The target is Large polyvalent protein associated domain-containing protein.

Target sequence: MGRITYNTNEEKKMAYISTDEVKEIRKELKETFPNLKFSVKKDHHSSVNVSIVKGDVDFADIFREENNSVDYAQINPYHTEFYGDKKELFEKIVSIIKTAPAKAVNGQAWYNNSDAQIDYFDTAYYISLSVGRWNKPYERSN

Starting minibinder sequence: MSKSVLYYEYWVEYQSFLSKEYREYGEKLILRLDKEGRSDDFIFRATKAFIQNAMRGIYKSAQEVYNAVLETVKKYN

Folding the sequences together gives this model.
């Protein structure tokens, strides 16, 4: 099979995340939170979708009435302070998503050099974080 | 057509983060780029940039983010 890959640092100037980088995120989340089950998936090579799918944490305060969700919510990874007593949990999850990829072969930590004031968007990869998924809601274990 | 499916799935998942003003400008952006005949990948990149910068919450208005996205994507297509 070909020995040349397109996962070099030069190709990572555009939003991109590799399968190996996603594996490192999945591994560290599992190690850090054995009480939670995550779905961690690459999406079109440009983003990682991380969902908390099962666990012993009560997320009822996250499933706000305005969302009409009882067991699913998207999480803003830029503003974990919105989430009350879950702030530290989401901070740690986001930190793992941003740093674990550096442990992969040819991997790198997340960066975002985007600045709309100078019309410049440059990020390593996009992050989607949720509790549950819209078609597979969060399951509370006992 | 398949062009709207990629950005539409992303839009639907993330529009709940956005105020009505931001949702209106995001839809305006998507419709404009689609009418201009931009590729599915181009619209997807623009939609991600719009939503991500809206979610950061550091800009004064949805119009500011809308304008910045338009200027940025012109440079790269």
């Amino acid at each position: 099979m070909g020995r040349i890959t397109y996962n070099t640092n030069e190709e990572k100037k555009m939003a991109y995340i590799s399968t190996d980088e996603v594996k490192e995120i999945r591994k560290e989340l599992k190690e850090t939170f054995p009480n939670l089950k995550f779905s961690v998936k690459k999406d079109h090579h440009s983003s990682v979708n991380v969902s908390i799918v099962k666990g012993d944490v009560d997320f009822a305060d996250i499933f706000r009435e305005e969302n009409n969700s009882v067991d699913y919510a998207q999480i803003n990874p830029y503003h974990t302070e919105f989430y009350g007593d879950k702030k530290e949990l989401f901070e740690k999850i986001v930190s793992i998503i941003k740093t674990a990829p550096a442990k992969a072969v040819n991997g790198q930590a997340w960066y975002n050099n985007s600045d709309a004031q100078i019309d410049y968007f440059d990020t390593a990869y996009y992050i989607s974080l949720s509790v549950g998924r819209w078609n597979k809601p969060y399951e509370r274990s006992n | 057509m398949s062009k709207s499916v990629l950005y539409y799935e992303y839009w639907v998942e993330y529009q709940s983060f956005l105020s009505k003003e931001y949702r209106e400008y995001g839809e305006k952006l998507i419709l404009r780029l689609d009418k201009e005949g931009r590729s599915d990948d181009f619209i997807f990149r623009a939609t991600k940039a719009f939503i991500q910068n809206a979610m950061r919450g550091i800009y004064k208005s949805a119009q500011e983010v809308y304008n910045a996205v338009l200027e940025t994507v012109k440079k790269y297509n």

All structures and effects on binding described here are a prediction model's estimates, presumably reasonable but never measured.

The first mutant, Y14A+Q52E+N53K+V69T, was predicted to bind far worse than the starting design. On the binder, Tyr14 in helix 1 and Gln52 in helix 3 had hydrogen-bonded to target Ser128 and Tyr78, respectively, while Asn53 and Val69 had rested against target Phe121. The mutant could not be placed reliably on the target, and no single edit could be blamed.

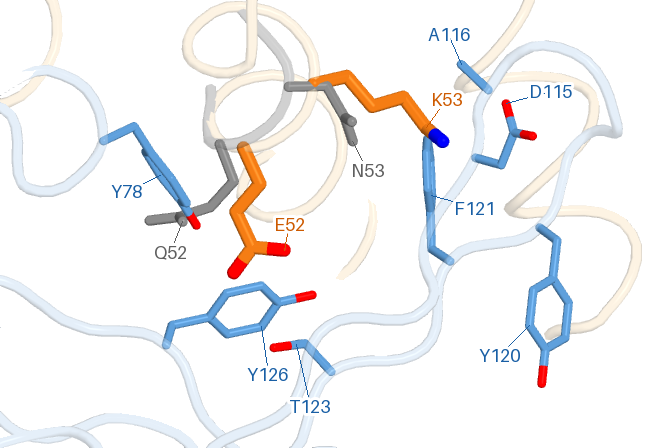
Q52E+N53K laid onto the earlier pose, with old side chains in gray, new ones in orange, and target residues including Tyr78, Phe121 and Tyr126 in blue. The close-ups each come from a single predicted structure, whose polar contacts are dashed; the discussion ignores those that don't recur across predictions.

R56G+A68I+T72Y+Y76V also came out far behind the start in the prediction. Binder Arg56 in helix 3 had engaged target Tyr78, His79 and Ser114, while the three edited residues of helix 4 had met target Ala116, Asp119 and, faintly, Tyr120. No dependable binding mode remained, perhaps because two neighboring parts of the interface changed together.

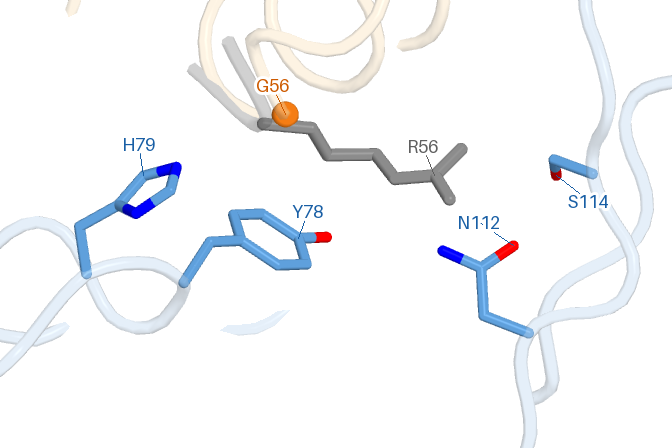
R56G overlaid on the earlier pose, near target Tyr78, His79 and Ser114.

With F17Y, the modelled interface was about as good as before. Binder Phe17 in helix 1 had lain against target Gln74, Ile75 and Asn76. Tyrosine kept the Gln74 contact and hydrogen-bonded to target Asn67 and the Gln74 backbone. Trading some packing for polar contacts apparently brought no net gain, and the edit was not kept.

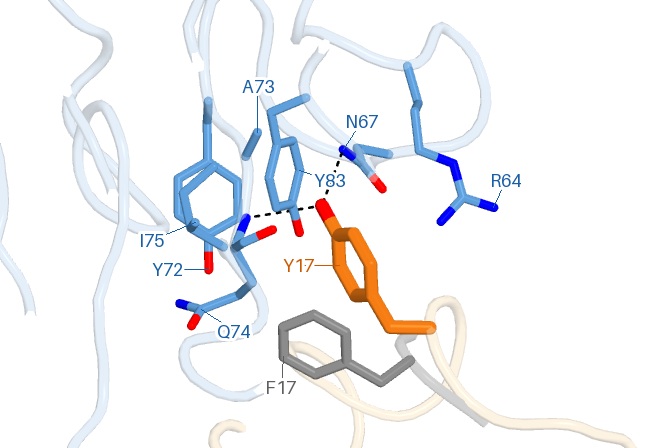
F17Y beside target Asn67, Gln74 and Ile75.

R56S was expected to reduce affinity greatly. The binder's arginine had leaned on target Tyr78 and reached the backbone of target Ser114, while its own backbone bonded to target His79. Serine is probably too short to replace those side-chain contacts, and the mutant had no trustworthy placement.

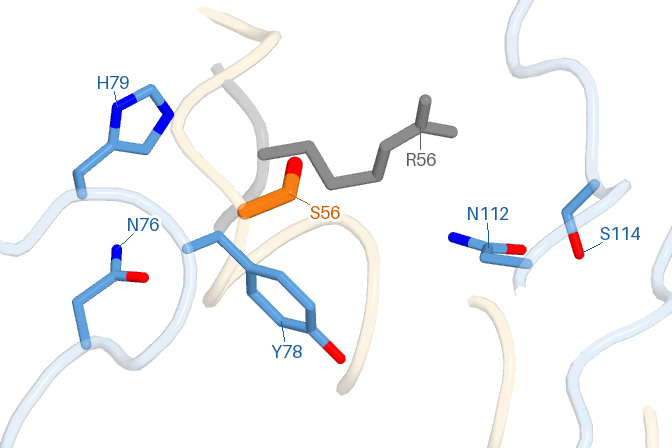
R56S near target Tyr78, His79 and Ser114.

Y14L was computed to be strongly unfavorable. Leucine lacks the hydroxyl and ring with which binder Tyr14 had met target Ser128, and the binding mode became uncertain. Hydrophobic bulk alone seemed insufficient here, so the starting design remained the running best.

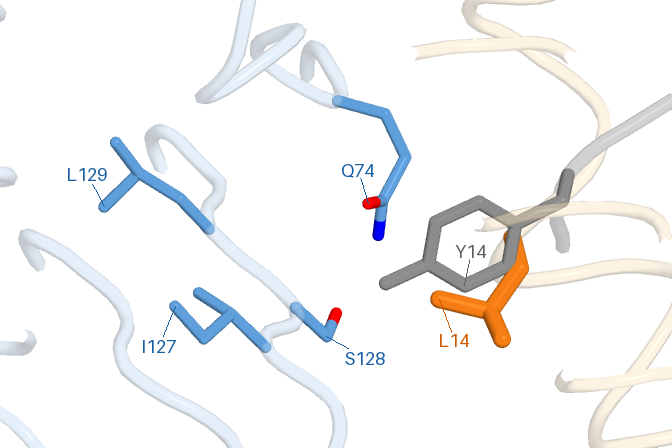
Y14L beside target Gln74, Ile127 and Ser128.

Y10L was predicted to bind better and became the running best. Binder Tyr10, one turn from Tyr14 in helix 1, had only grazed target Ser128, and leucine made no persistent target contact at this stage. The contacts did not explain the gain, but the same substitution had now given opposite outcomes at a peripheral tyrosine and a hydrogen-bonded one.

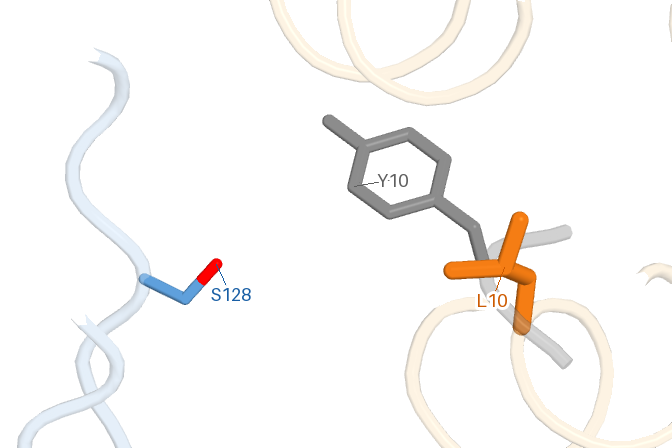
Y10L next to target Ser128.

The modelled interface deteriorated with Y59F, which was discarded. Tyr59, in a binder loop, had hydrogen-bonded to the backbone of target Ala116. Phenylalanine touched target Ala116 and Phe121 but could not make that bond. The pose shifted, and binder Gln52 lost its bond to target Tyr78. New polar contacts from binder Lys48 and Gln52 apparently did not compensate, suggesting that the hydroxyl helped position the binder.

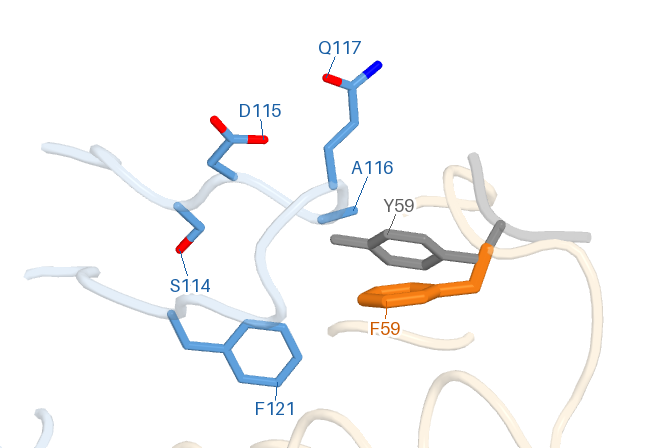
Y59F near target Ala116 and Phe121.

D41K came out behind the running best in the prediction. Binder Asp41 in helix 3 had sat against target His44, whereas lysine formed a salt bridge with target Glu11. Another appeared between binder Lys48 and target Asp43. Exposed charge pairs compete with water and often contribute little, so these may not have repaid the lost histidine contact.

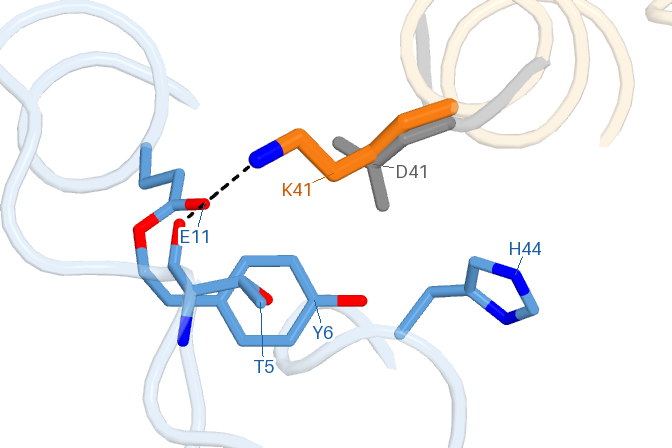
D41K with target Glu11 and His44.

For E13T+D41F+A49G+K75N, the predicted loss of affinity was large. Binder Glu13 had contacted target Trp134, Asp41 had met target His44, and Ala49 had nestled against target Phe121 and Tyr126. Binder Lys75 had no lasting partner. Glycine could have both removed packing and loosened helix 3, but with four edits and no reliable complex, the cause stayed unresolved.

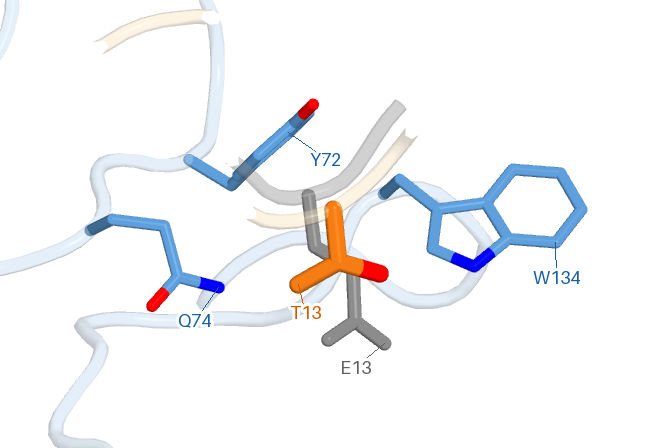
E13T superimposed on the earlier pose, beside target Tyr72, Gln74 and Trp134.

The modelled interface deteriorated sharply with F17D+F44I+Q52E+R56E. Binder Phe17 had covered target Gln74 through Asn76, Phe44 had met target Asp43 and His44, and Gln52 and Arg56 had both engaged target Tyr78. No convincing pose emerged. Three new carboxylates at packed positions would plausibly be costly to strip of water, although their effects were not separated.

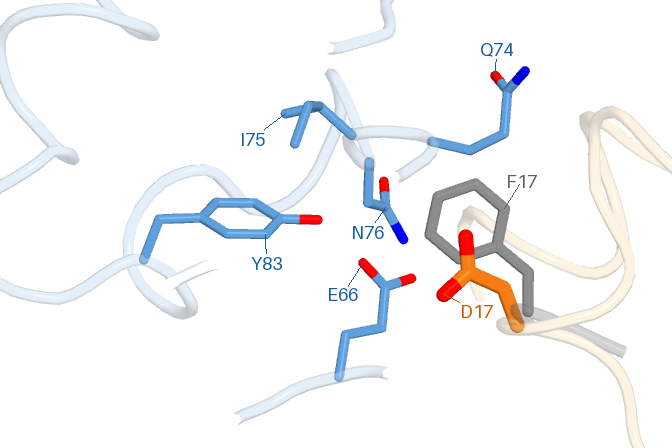
F17D laid onto the earlier pose, near target Gln74, Ile75 and Asn76.

F44G+N67Y+K75E+Y76F was likewise predicted to bind far worse. It removed the binder ring beside target Asp43 and His44, along with the hydroxyl of binder Tyr76, a residue that had bonded to the backbone of target Lys13. Binder Asn67 and Lys75 had made little or no contact. Either loss might have mattered, but the complex was too uncertain to tell.

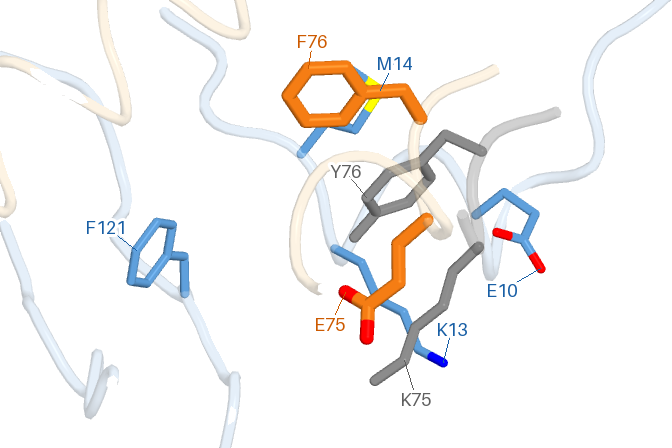
K75E+Y76F overlaid on the earlier pose, near target Glu10, Lys13 and Met14.

V12F+Y14H+A49V+Q52L was computed to be highly unfavorable. Binder Val12 had only skimmed target Tyr72 and Trp134, but Tyr14 had bonded to target Ser128, and Gln52 to target Tyr78 and the Ile127 backbone. Leucine cannot make side-chain hydrogen bonds, and valine at position 49 might have crowded target Phe121 and Tyr126. Without a credible pose, these remained conjectures.

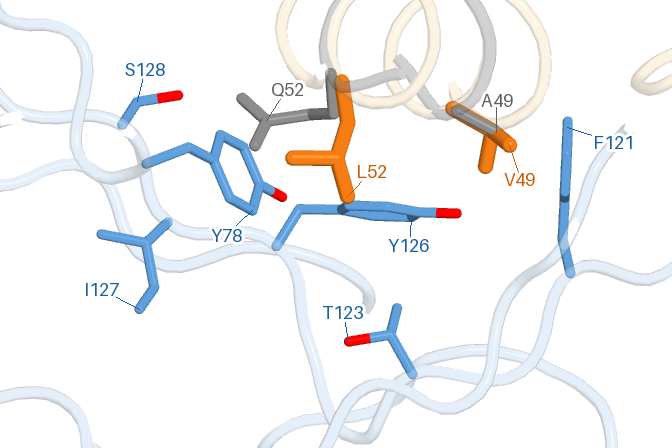
A49V+Q52L placed on the earlier pose, among target Tyr78, Phe121 and Tyr126.

L6I+S16M+K48M+N53I improved the modelled interface, and all four edits joined Y10L in the running best. Binder loop position 6 had no steady target contact before or after. In helix 1, Met16 lay against target Asn67 and Tyr72, where serine had scarcely reached the surface. In helix 3, Met48 kept lysine's contact with target Tyr126 but gave up its bond to target Ser128, and Ile53 met target Tyr120 instead of Phe121. Better nonpolar packing against aromatic rings was a plausible explanation, though the gain belonged to the group.

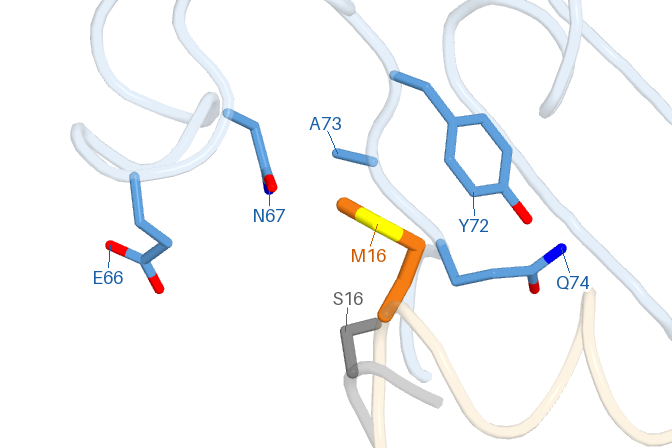
S16M beside target Asn67, Tyr72 and Gln74.

F44Q was expected to reduce affinity and was not retained. Binder Phe44 in helix 3 had spanned target Asp43 and His44, whereas glutamine touched only the histidine. A broad, rigid ring probably covered this patch better than a flexible amide.

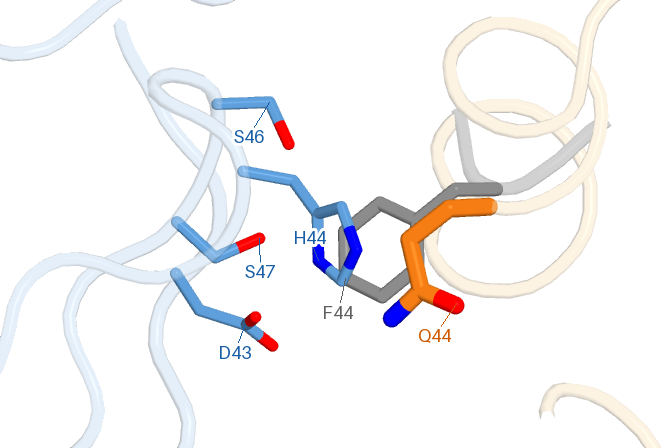
F44Q near target Asp43 and His44.

I53L came out ahead in the prediction and was carried forward. Both binder side chains rested against target Tyr120, so a change of partner did not explain the result. Leucine branches farther from the backbone and generally suits helices better, which may have helped helix 3 or its fit against the ring.

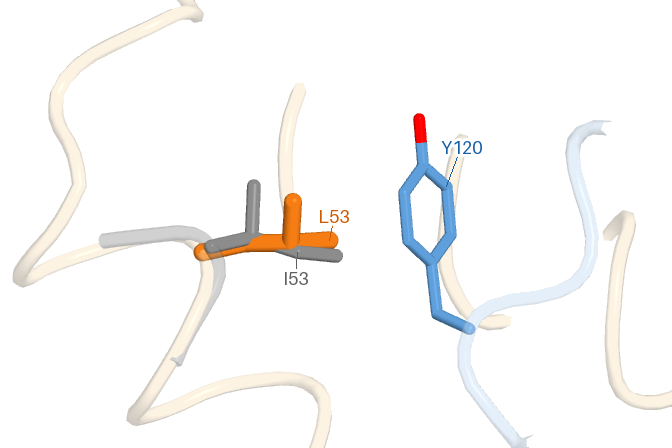
I53L next to target Tyr120.

E9D was computed to be favorable and entered the running best. Neither acid at this helix 1 position held a steady contact with the target. Elsewhere, binder Glu13 gained a backbone bond to target Tyr72 and contact with target Trp134, and binder Asp40 bonded to target His44, while binder Phe17 left target Ile75. The benefit of the shorter side chain therefore seemed indirect.

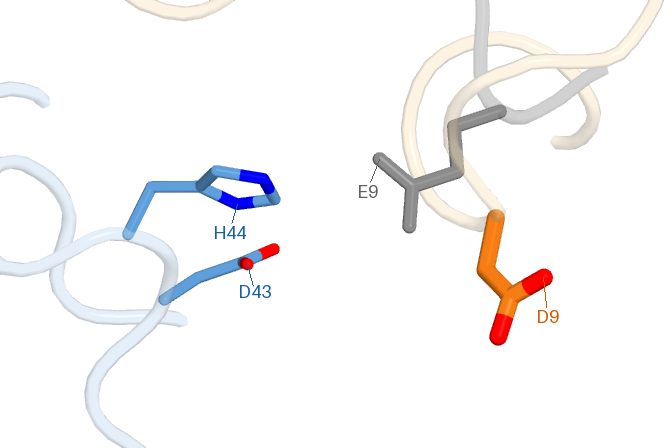
E9D with target Asp43 and His44.

L53N, which restored the starting residue, was predicted to bind far worse than the running best. The binder's asparagine met target Phe121 instead of Tyr120, and the pose shifted. Binder Glu13 lost its links to target Gln74 and Arg133, and binder Asp40 its bond to target His44. Together with the isoleucine and leucine mutants, this suggested that a nonpolar contact with target Tyr120 helped hold the wider interface in place.

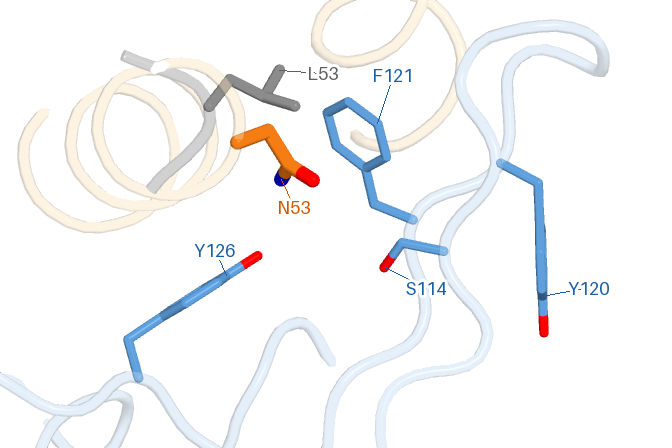
L53N among target Tyr120, Phe121 and Tyr126.

With A68L, the modelled interface deteriorated. Both residues at this helix 4 position touched target Tyr120, but binder Tyr59 lost its hydrogen bond to that tyrosine and binder Met55 lost contact with target Tyr78. The larger side chain probably disturbed its neighbors where alanine already fitted.

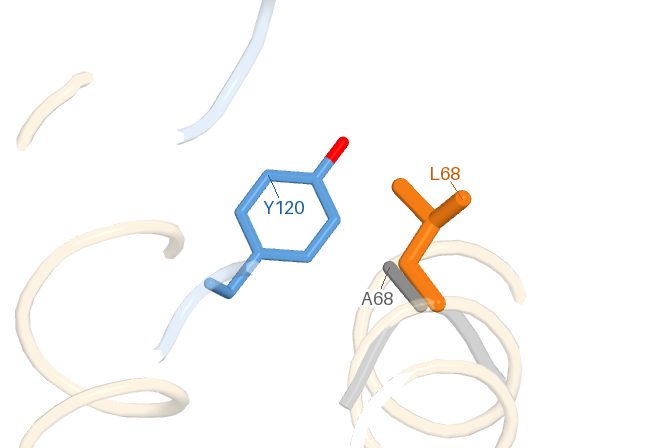
A68L beside target Tyr120.

The best design overall was thus the one obtained with E9D. It carried L6I+E9D+Y10L+S16M+K48M+N53L relative to the start, had a confidently modelled interface, and was predicted to bind far better than the starting design.

Final sequence: MSKSVIYYDLWVEYQMFLSKEYREYGEKLILRLDKEGRSDDFIFRATMAFIQLAMRGIYKSAQEVYNAVLETVKKYN

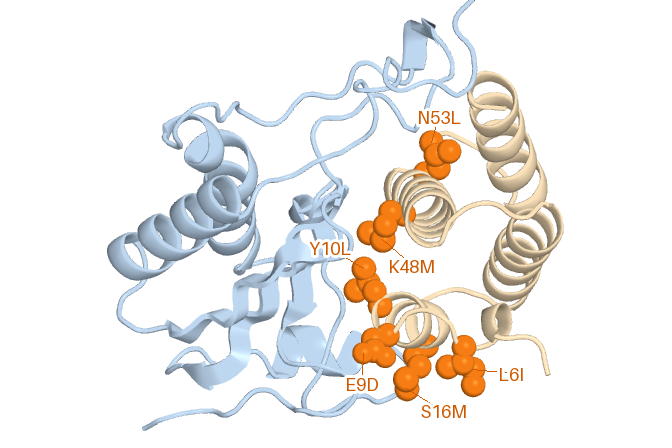
The final complex, with the target in pale blue, the binder in pale orange, and side chains that differ from the start as orange spheres.

The predictions favored a binder that covered target Tyr120, Phe121 and Tyr126 with nonpolar side chains of suitable size. Leucine at binder position 53 had the clearest support, accompanied by Met48 and small alanines at 49 and 68. Binder Phe44 supplied a ring for target Asp43 and His44. Along helix 1 in the final model, Leu10 met target Asn49 and Ser128, Met16 met target Trp134, and position 17, which had tolerated tyrosine as well as phenylalanine, met target Gln74.

Around this packing, the predictions favored specific polar partners: binder Tyr14 for target Gln74 and Ser128, binder Tyr59 for target Tyr120, and binder Arg56, lying along target Tyr78 and paired with target Asp115. Binder Glu13 and Gln52 bonded to target Arg133 and Tyr78, respectively, and binder Thr72, Lys75 and Tyr76 to the target stretch from Gln117 to Tyr120, though none of these five was edited alone. The changes to avoid, as computed, were shortening binder Arg56, removing the hydrogen-bonding tyrosines at 14 or 59, placing polar amides at 44 or 53, reversing the charge at 41, and adding bulk at 68.